# Editing a minibinder against a group II intron maturase-specific domain

Arginine is the signature residue of this site, recurring along the helices that make up much of its surface, beside a stretch of aromatic strand residues. The target is a group II intron maturase-specific domain-containing protein from Actinomycetota, possibly represented here by a single domain.

Target sequence: MAEVGLRLHPTKTRIVYCKDANRRLGHEHTAFTFLGYTFRARAARGRNGRLFASFQPAISRQALTALGRQVRHWRLHRRSNVTLADLARTINPIVRGWMAYYGAFYRSALSVLLTRINSYLVRWIRKKYKRLRPMRKASAAWQRAVTGSPGLFAHWRWVPTFR

Starting minibinder, 73 residues: QLPGIRIEVYKFDVEGGILYDILIFGKTKEDVLEVAEEYKRIFEELGFEATIIDDPEQDDDDEFEIELNVFVQ

Predicted complex (target, then binder):
């Protein structure tokens, strides 16, 4: 029985894997619940996600995947040699376009993607400022940035949180 | 034991169902790819469509990231 101790937050989260791979049953360091299944090294058991009759407009899977890939390839978290304002200047024109194009009918899906951008920015904070590497301190710095400059990133008026 | 494996999941309501973006972070390219391939196999065995989006990306030699999409109708 192999067990991986991962714990999952609904929108994002992570658990550093606990070292002892021999941790036996009852210890859930390597398990998480996703799609109604609890995942361990071995297997999760099926429970269908229930589709419900949603006849409202919905964004395509391909469009979301493309936007997510674009966000990932910006590599914001690696740009520790520039300022937060420089990052904003780089992405704001693109993000404003997304807000205008997708915001009328797909705002909830777009908001999830915008939260993902903020998660990269928190990683940037933690990378650039070693004293802020603990998540608690990074979260406080994030809060100060959003409160002090709420218009810095175009999307902060919709999504100011990173989780 | 793989220290430093971290996972973030993002859930999207999309046309035809739900798309889950699973971001896997780890210390080496091999670690994140191995976890992504294992999860892809598991999800495919469960009947879901699962796709690894890109090759692992390196972050200043400290952390690699890979993305796995899982689609649920």
């Amino acid at each position: 029985m192999a067990e991986v101790g991962l714990r999952l937050h609904p929108t994002k989260t992570r658990i550093v894997y606990c070292k002892d791979a021999n941790r036996r049953l009852g210890h859930e360091h390597t398990a998480f619940t996703f799609l109604g299944y609890t995942f361990r090294a071995r297997a999760a058991r099926g429970r269908n996600g229930r589709l419900f009759a949603s006849f409202q407009p919905a964004i395509s899977r391909q469009a979301l995947t493309a936007l997510g890939r674009q966000v990932r390839h910006w590599r914001l978290h690696r740009r520790s040699n520039v300022t937060l304002a420089d990052l904003a200047r780089t992405i704001n024109p693109i993000v404003r376009g997304w807000m205008a194009y997708y915001g009328a009918f797909y705002r909830s899906a777009l908001s999830v993607l915008l939260t993902r951008i903020n998660s990269y920015l928190v990683r940037w904070i933690r990378k650039k400022y070693k004293r802020l590497r603990p998540m608690r301190k990074a979260s406080a710095a994030w809060q100060r940035a959003v409160t002090g400059s709420p218009g810095l990133f175009a999307h902060w008026r919709w999504v100011p949180t990173f989780r | 034991q793989l220290p430093g494996i971290r996972i973030e999941v993002y859930k999207f309501d999309v046309e035809g169902g739900i798309l889950y973006d699973i971001l896997i972070f780890g210390k080496t390219k091999e670690d994140v790819l191995e976890v992504a391939e294992e999860y892809k196999r598991i999800f495919e065995e469960l009947g879901f469509e699962a796709t690894i989006i890109d090759d692992p990306e390196q972050d200043d030699d400290d952390e690699f990231e890979i993305e796995l999409n899982v689609f649920v109708q």

All structures and binding outcomes below were computed, and none was checked by experiment. Every edit refers to the binder. Each mutant was compared with the parent sequence, the best design up to that point, and its edits were discarded unless stated otherwise.

## Mutant 1

Q1D + E63P + E67F was predicted to be deleterious, and the mutant could not be placed reliably on the target. Binder Gln1 had no stable contact, but Glu63 and Glu67 had formed salt bridges with target Arg123 and Arg116. Removing those charges, or putting proline in a strand, may have been responsible.

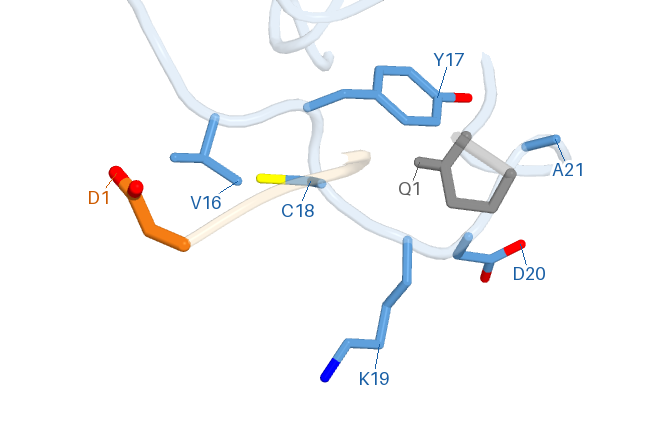
Q1D overlaid on the earlier pose near target Tyr17, Cys18 and Lys19, with the old side chain gray, the new one orange and target residues blue. These views use one predicted model apiece and draw its polar contacts as dashes; the text goes by what most predictions agree on, which may be fewer bonds.

## Mutant 2

The prediction for D13W + E15L + F43V was deleterious, with no dependable binding mode. Binder Asp13 had been peripheral, and Glu15 had bonded to target Ile59 through backbone atoms, which leucine also has. Shrinking binder Phe43, a helix residue resting on target Phe34 and Leu35, was a plausible cost.

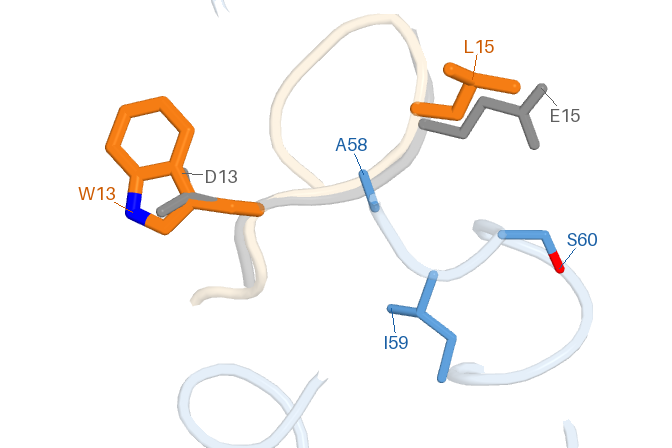
E15L and D13W overlaid on the earlier pose beside target Ala58, Ile59 and Ser60.

## Mutant 3

I7M + V14E + I66A was predicted to be deleterious and left the placement uncertain. Binder Val14 had nestled against target Ile59 and Arg61, a contact that a charged side chain might disturb. The two isoleucines had only grazed the target, though they could have supported the binder's sheet.

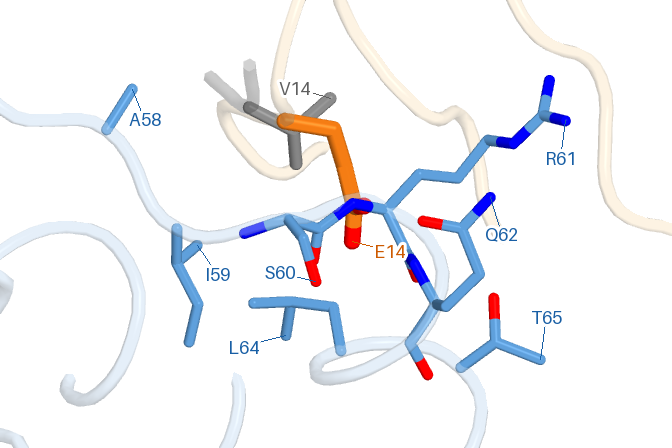
V14E overlaid on the earlier pose near target Ile59, Arg61 and Leu64.

## Mutant 4

On its own, E49I was predicted to be deleterious, yielding no trustworthy complex. Binder Glu49, in the third strand, had paired with target Arg61. Isoleucine cannot form that salt bridge, which suggested that the charge mattered.

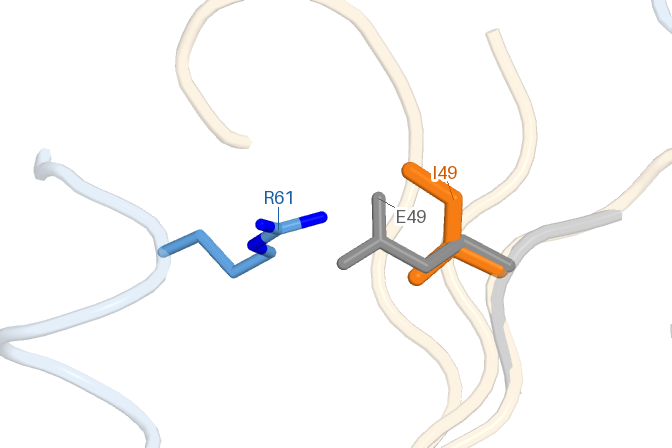
E49I overlaid on the earlier pose beside target Arg61.

## Mutant 5

D13E + D21R + E57R was predicted to be deleterious, with the docking unresolved. Binder Asp21 had paired with target Arg116, and binder Glu57 with target Arg75 and Arg78. Reversing both charges probably traded attraction for repulsion, while the edit at peripheral position 13 was conservative.

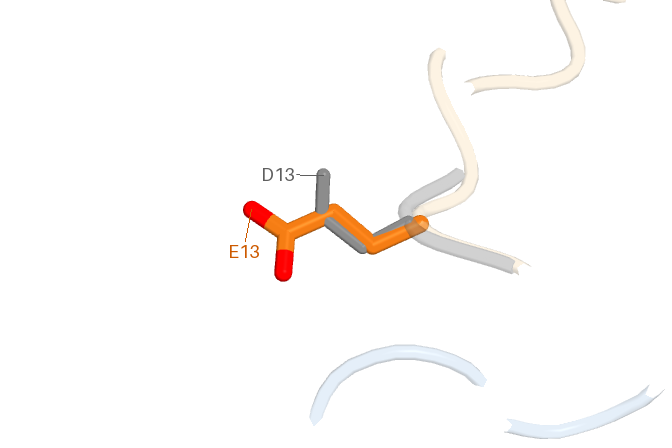
D13E overlaid on the earlier pose, with no target residue near enough to draw.

## Mutant 6

L2I + F12Y + Q73E was predicted to be strongly beneficial and became the parent sequence. Binder Tyr12 occupied the same hydrophobic patch as the phenylalanine: target Leu64, Ala109, Val112 and Leu113. Ile2 made no lasting contact, and Glu73 just reached target Ala41 and Arg42.

The binder also shifted. Its Val9 met target Tyr37, and its Tyr20 met target Phe39 and hydrogen-bonded to the Arg40 backbone, while its Phe43 left target Leu35. The new seating may explain the gain, but no single edit could be credited.

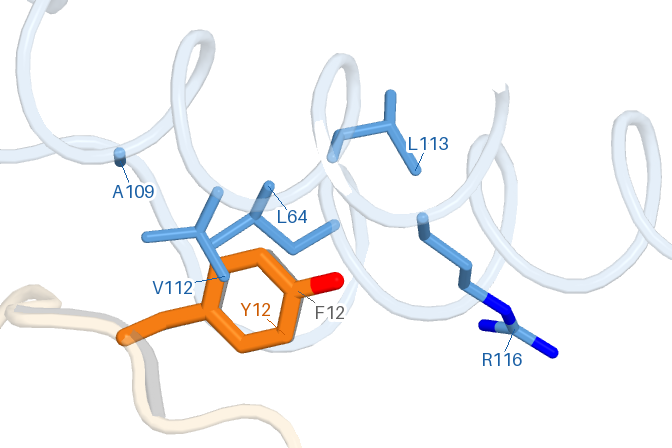
F12Y amid target Leu64, Ala109, Val112 and Leu113, with the old binder overlaid on the new pose.

## Mutant 7

Y39Q was predicted to be strongly deleterious. In the parent sequence, this helix tyrosine lay against target Phe34 and Leu35, whereas glutamine held no steady contact. The binder moved, losing its contacts from Val9 to target Tyr37 and from Tyr20 to target Phe39. The large ring apparently helped seat the helix on this nonpolar surface.

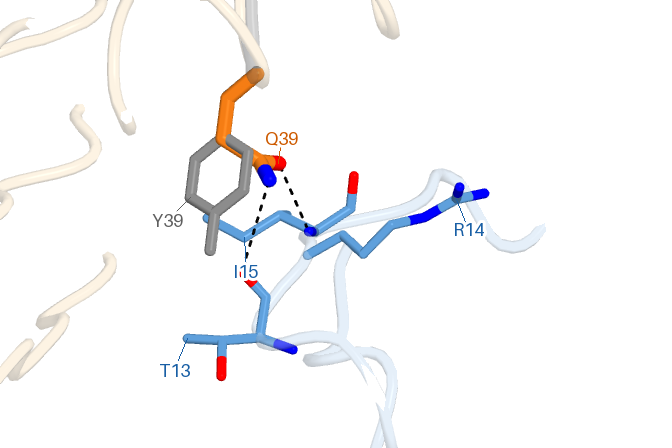
Y39Q near target Thr13, Arg14 and Ile15, with the old binder overlaid on the new pose.

## Mutant 8

For I2W + K11W + I22W, the predicted effect was strongly deleterious. Binder Trp2 stayed free, Trp11 only brushed the target, and Trp22 kept the isoleucine's contact with target Phe39. Elsewhere, binder Leu46 left target Phe32 and binder Glu65 lost its bridge to Arg75, though other contacts formed. Crowding was possible, but the contacts did not explain so large a drop.

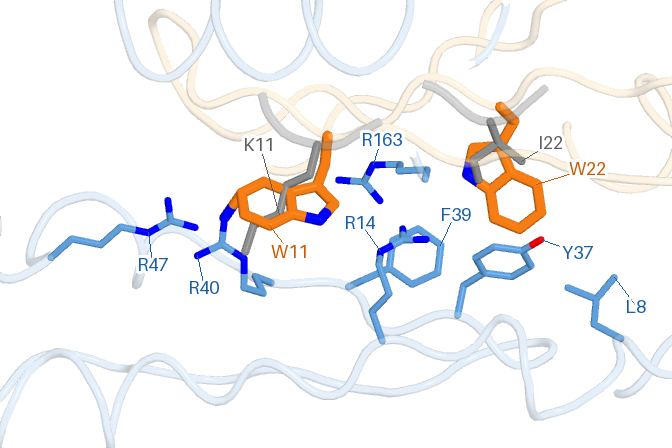
I22W and K11W near target Tyr37, Phe39, Arg40 and Arg163.

## Mutant 9

D59F + E67D + N69H was predicted to be beneficial, and all three edits were carried forward. Binder position 59 gave up salt bridges with target Arg75 and Arg123, but its new ring lay against His77, Tyr120 and Arg123, and the backbone hydrogen bond to His77 survived. Flat side chains like these can make good partners for an aromatic ring.

Binder Asp67 bridged target Arg116 as well as Arg72, and binder His69 replaced a hydrogen bond to target Thr65 with packing. Any of these could have contributed.

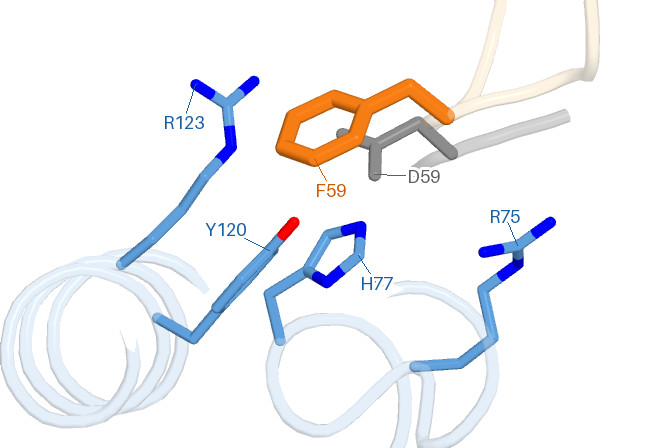
D59F among target Arg75, His77, Tyr120 and Arg123.

## Mutant 10

Y10F + Y12F + F48Y was predicted to be neutral. As the pose shifted, binder Phe10 kept target Val112 and Arg116 but lost Arg163, and binder Tyr48 retained only target Phe32, leaving Phe39, Arg40 and Ala41. Binder Phe12 covered the same patch as the tyrosine, suggesting that the ring mattered more than its hydroxyl.

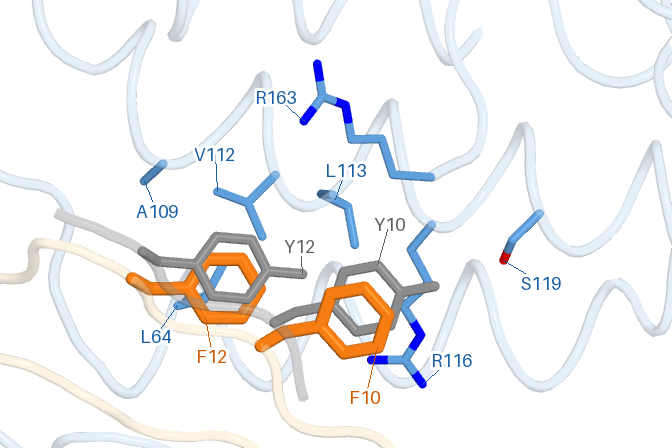
Y12F and Y10F near target Leu64, Val112, Leu113 and Arg116.

## Mutant 11

The combination D21F + I53V + E73K was predicted to be deleterious. Binder position 21 exchanged its salt bridge to target Arg116 for contact with Leu64. Lysine at the binder's C-terminus lost the glutamate's bridge to target Arg42 and backbone bond to Arg45. Position 53 stayed marginal, so the lost acids were the likelier cause.

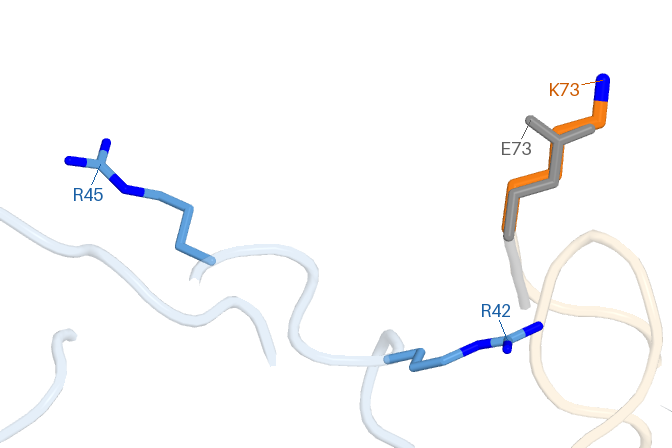
E73K beside target Arg42 and Arg45.

## Mutant 12

E15Y + Y39V + D60Q was predicted to be strongly deleterious. Binder Tyr15 kept the backbone bond to target Ile59, but Gln60 lost the aspartate's bridges to target Arg123 and Lys127. Binder Val39 touched target Leu35 instead of Phe34, and the pose moved. As in mutant 7, removing the ring at position 39 accompanied a large decline.

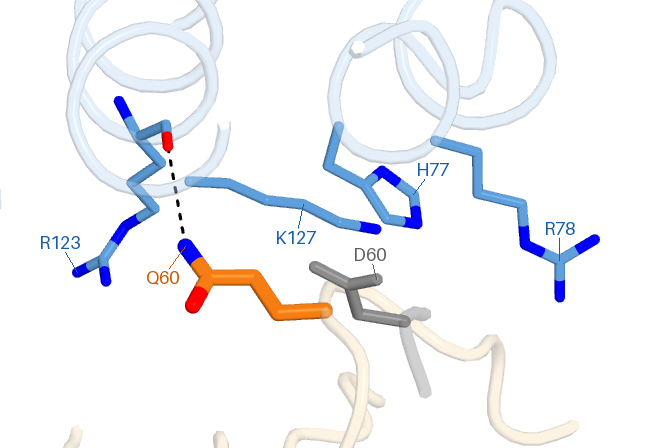
D60Q near target His77, Arg78, Arg123 and Lys127.

## Mutant 13

E8D was predicted to be beneficial and joined the parent sequence. Neither acid at this first-strand position contacted the target consistently. Elsewhere, binder Asp60 gained contact with target His77, and binder Asp67 lost its bridge to Arg116. These small changes offered no clear explanation.

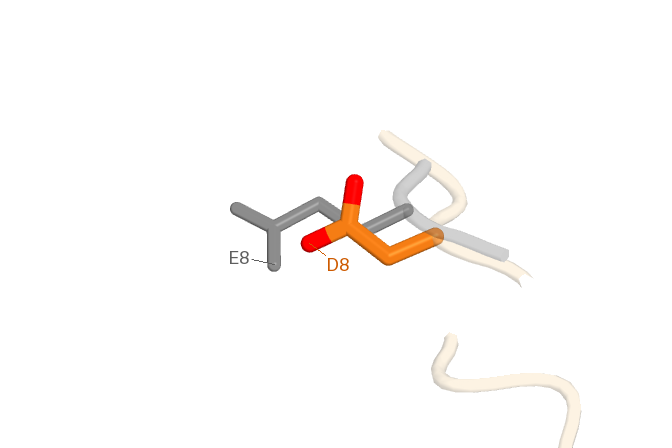
E8D, with no target residue near enough to draw.

## Mutant 14

A deleterious effect was predicted for Y10Q + E38R + D61K. Binder Tyr10 had spanned target Val112, Arg116 and Arg163, but glutamine reached only Val112. Binder Glu38 had touched target Lys12 and binder Asp61 had bridged Arg78; their positive replacements did neither, and the pose shifted. Both reduced packing and repulsion were plausible causes.

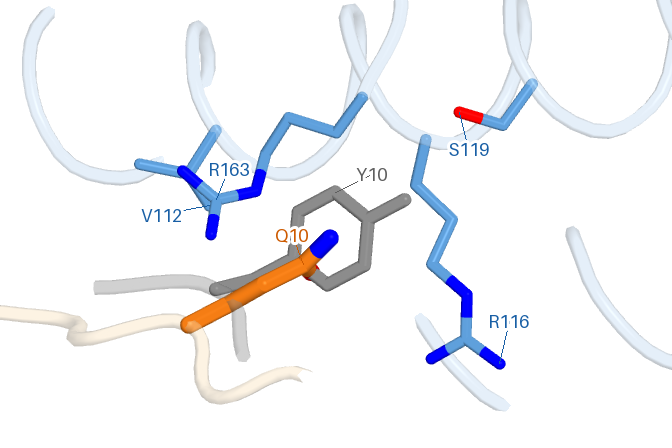
Y10Q near target Val112, Arg116 and Arg163.

## Mutant 15

K11E was predicted to be neutral. The binder's lysine had leaned on target Tyr37, while glutamate formed a salt bridge with target Arg40. Other contacts came and went, including the loss of that between binder Phe48 and target Phe39, and may have offset the new pairing.

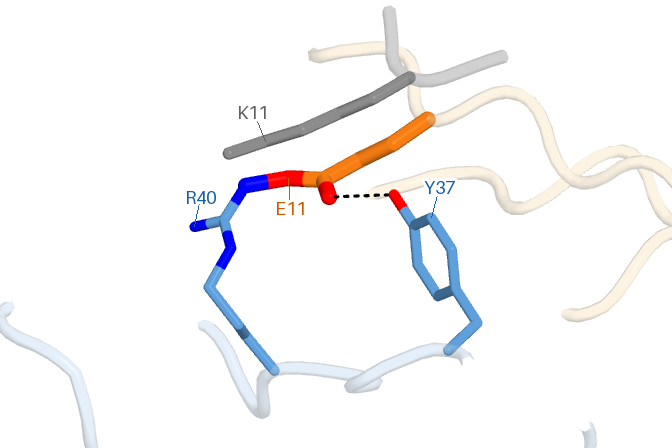
K11E beside target Tyr37 and Arg40.

## Mutant 16

E15V + F59Y + V72W was predicted to be deleterious. Binder Val15 and Tyr59 preserved their predecessors' contacts. In the last strand, binder Val72 had sat against target Phe39, but tryptophan lay on Ala41 and Arg42 instead. Its bulk may have been a poor fit, although it was not tested alone.

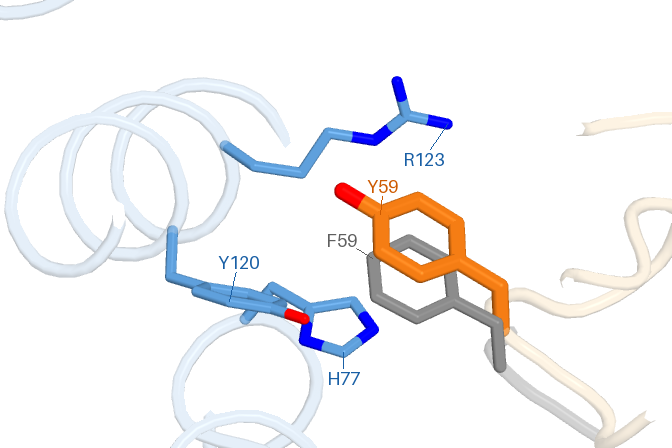
F59Y among target His77, Tyr120 and Arg123.

## Mutant 17

Taken alone, D60Q was predicted to be deleterious. Binder Asp60, in the fourth strand, had touched target His77 and bridged Arg78, Arg123 and Lys127. Glutamine only skimmed His77 and Lys127, so this basic cluster appeared to need a negative charge. The decline was smaller than in mutant 12, hinting that the other edits there had added to the damage.

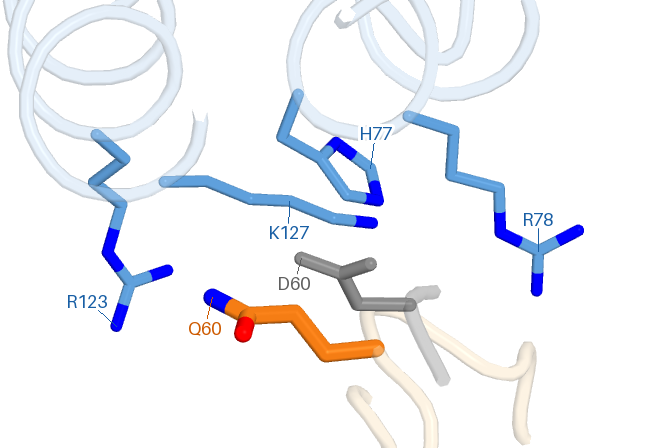
D60Q near target His77, Arg78, Arg123 and Lys127.

## Mutant 18

The predicted outcome of Y10F + E49K + D60I was deleterious. The pose shifted, yet binder Phe10 kept the tyrosine's contacts. Binder Lys49 lost the bridge to target Arg61, and binder Ile60 lay against target Lys127 and Arg133 without any charge pairing. Both losses echoed the single edits in mutants 4 and 17.

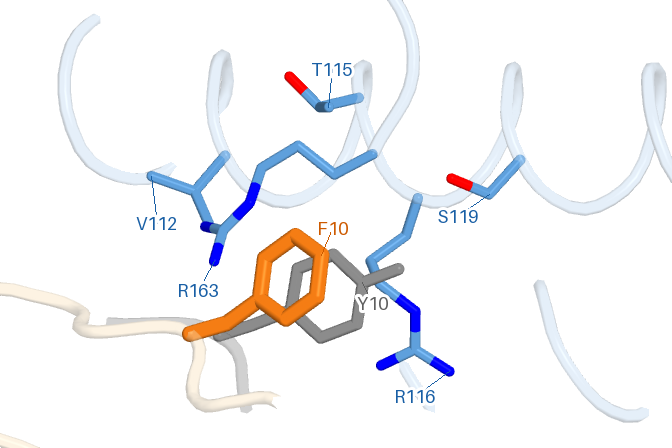
Y10F near target Val112, Arg116 and Arg163.

## Mutant 19

E15D + E38D + D54A was predicted to be deleterious. Binder Asp15 kept its contacts with target Ala58 and Ile59, but the shorter Asp38 no longer held target Lys12. Alanine at binder loop position 54 abolished salt bridges to target Arg69 and Arg72, probably the greater loss.

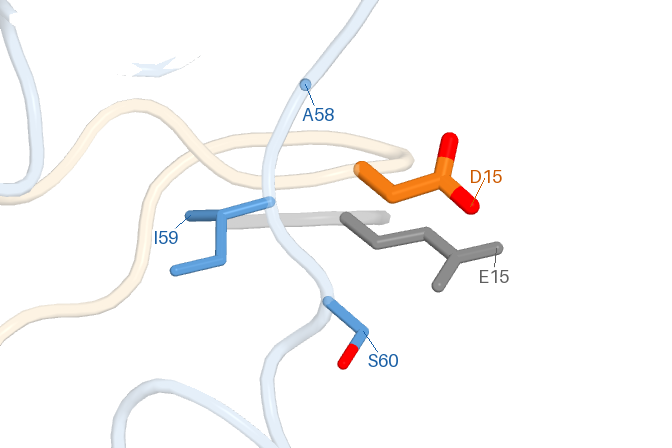
E15D beside target Ala58, Ile59 and Ser60.

## The best design

Mutant 13 was best overall, carrying L2I + E8D + F12Y + D59F + E67D + N69H + Q73E. Its interface was modelled with confidence and was predicted to be far better than that of the starting design.

Final sequence: QIPGIRIDVYKYDVEGGILYDILIFGKTKEDVLEVAEEYKRIFEELGFEATIIDDPEQFDDDEFEIDLHVFVE

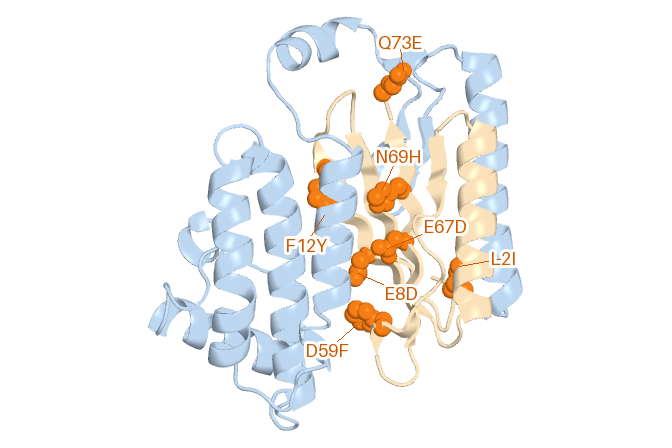
The final complex, with the target pale blue, the binder pale orange and side chains that differ from the start as orange spheres.

## What the target wants

The predictions favored acids facing the target's basic residues. Single edits supported binder Glu49 at target Arg61, and binder Asp60 at target Arg78, Arg123 and Lys127. Combined edits gave weaker support for binder Asp21 at target Arg116, Asp54 at Arg69 and Arg72, and Glu57 near Arg75.

They also favored aromatic rings on the less polar surfaces, most clearly binder Tyr39 against target Phe34. Binder Phe43 and Phe48 covered the neighboring aromatics, including target Phe39. Either tyrosine or phenylalanine appeared to suit binder position 10, by target Val112 and Arg116, and position 12, by target Leu64 and Leu113. Binder Phe59, against target His77, Tyr120 and Arg123, showed that a ring could replace an acid within a beneficial combination.

The changes to avoid, by these predictions, were neutralizing or reversing the other paired acids, removing the ring at binder position 39, and adding several tryptophans at once. An extra salt bridge, as at binder position 11, did not guarantee a predicted gain.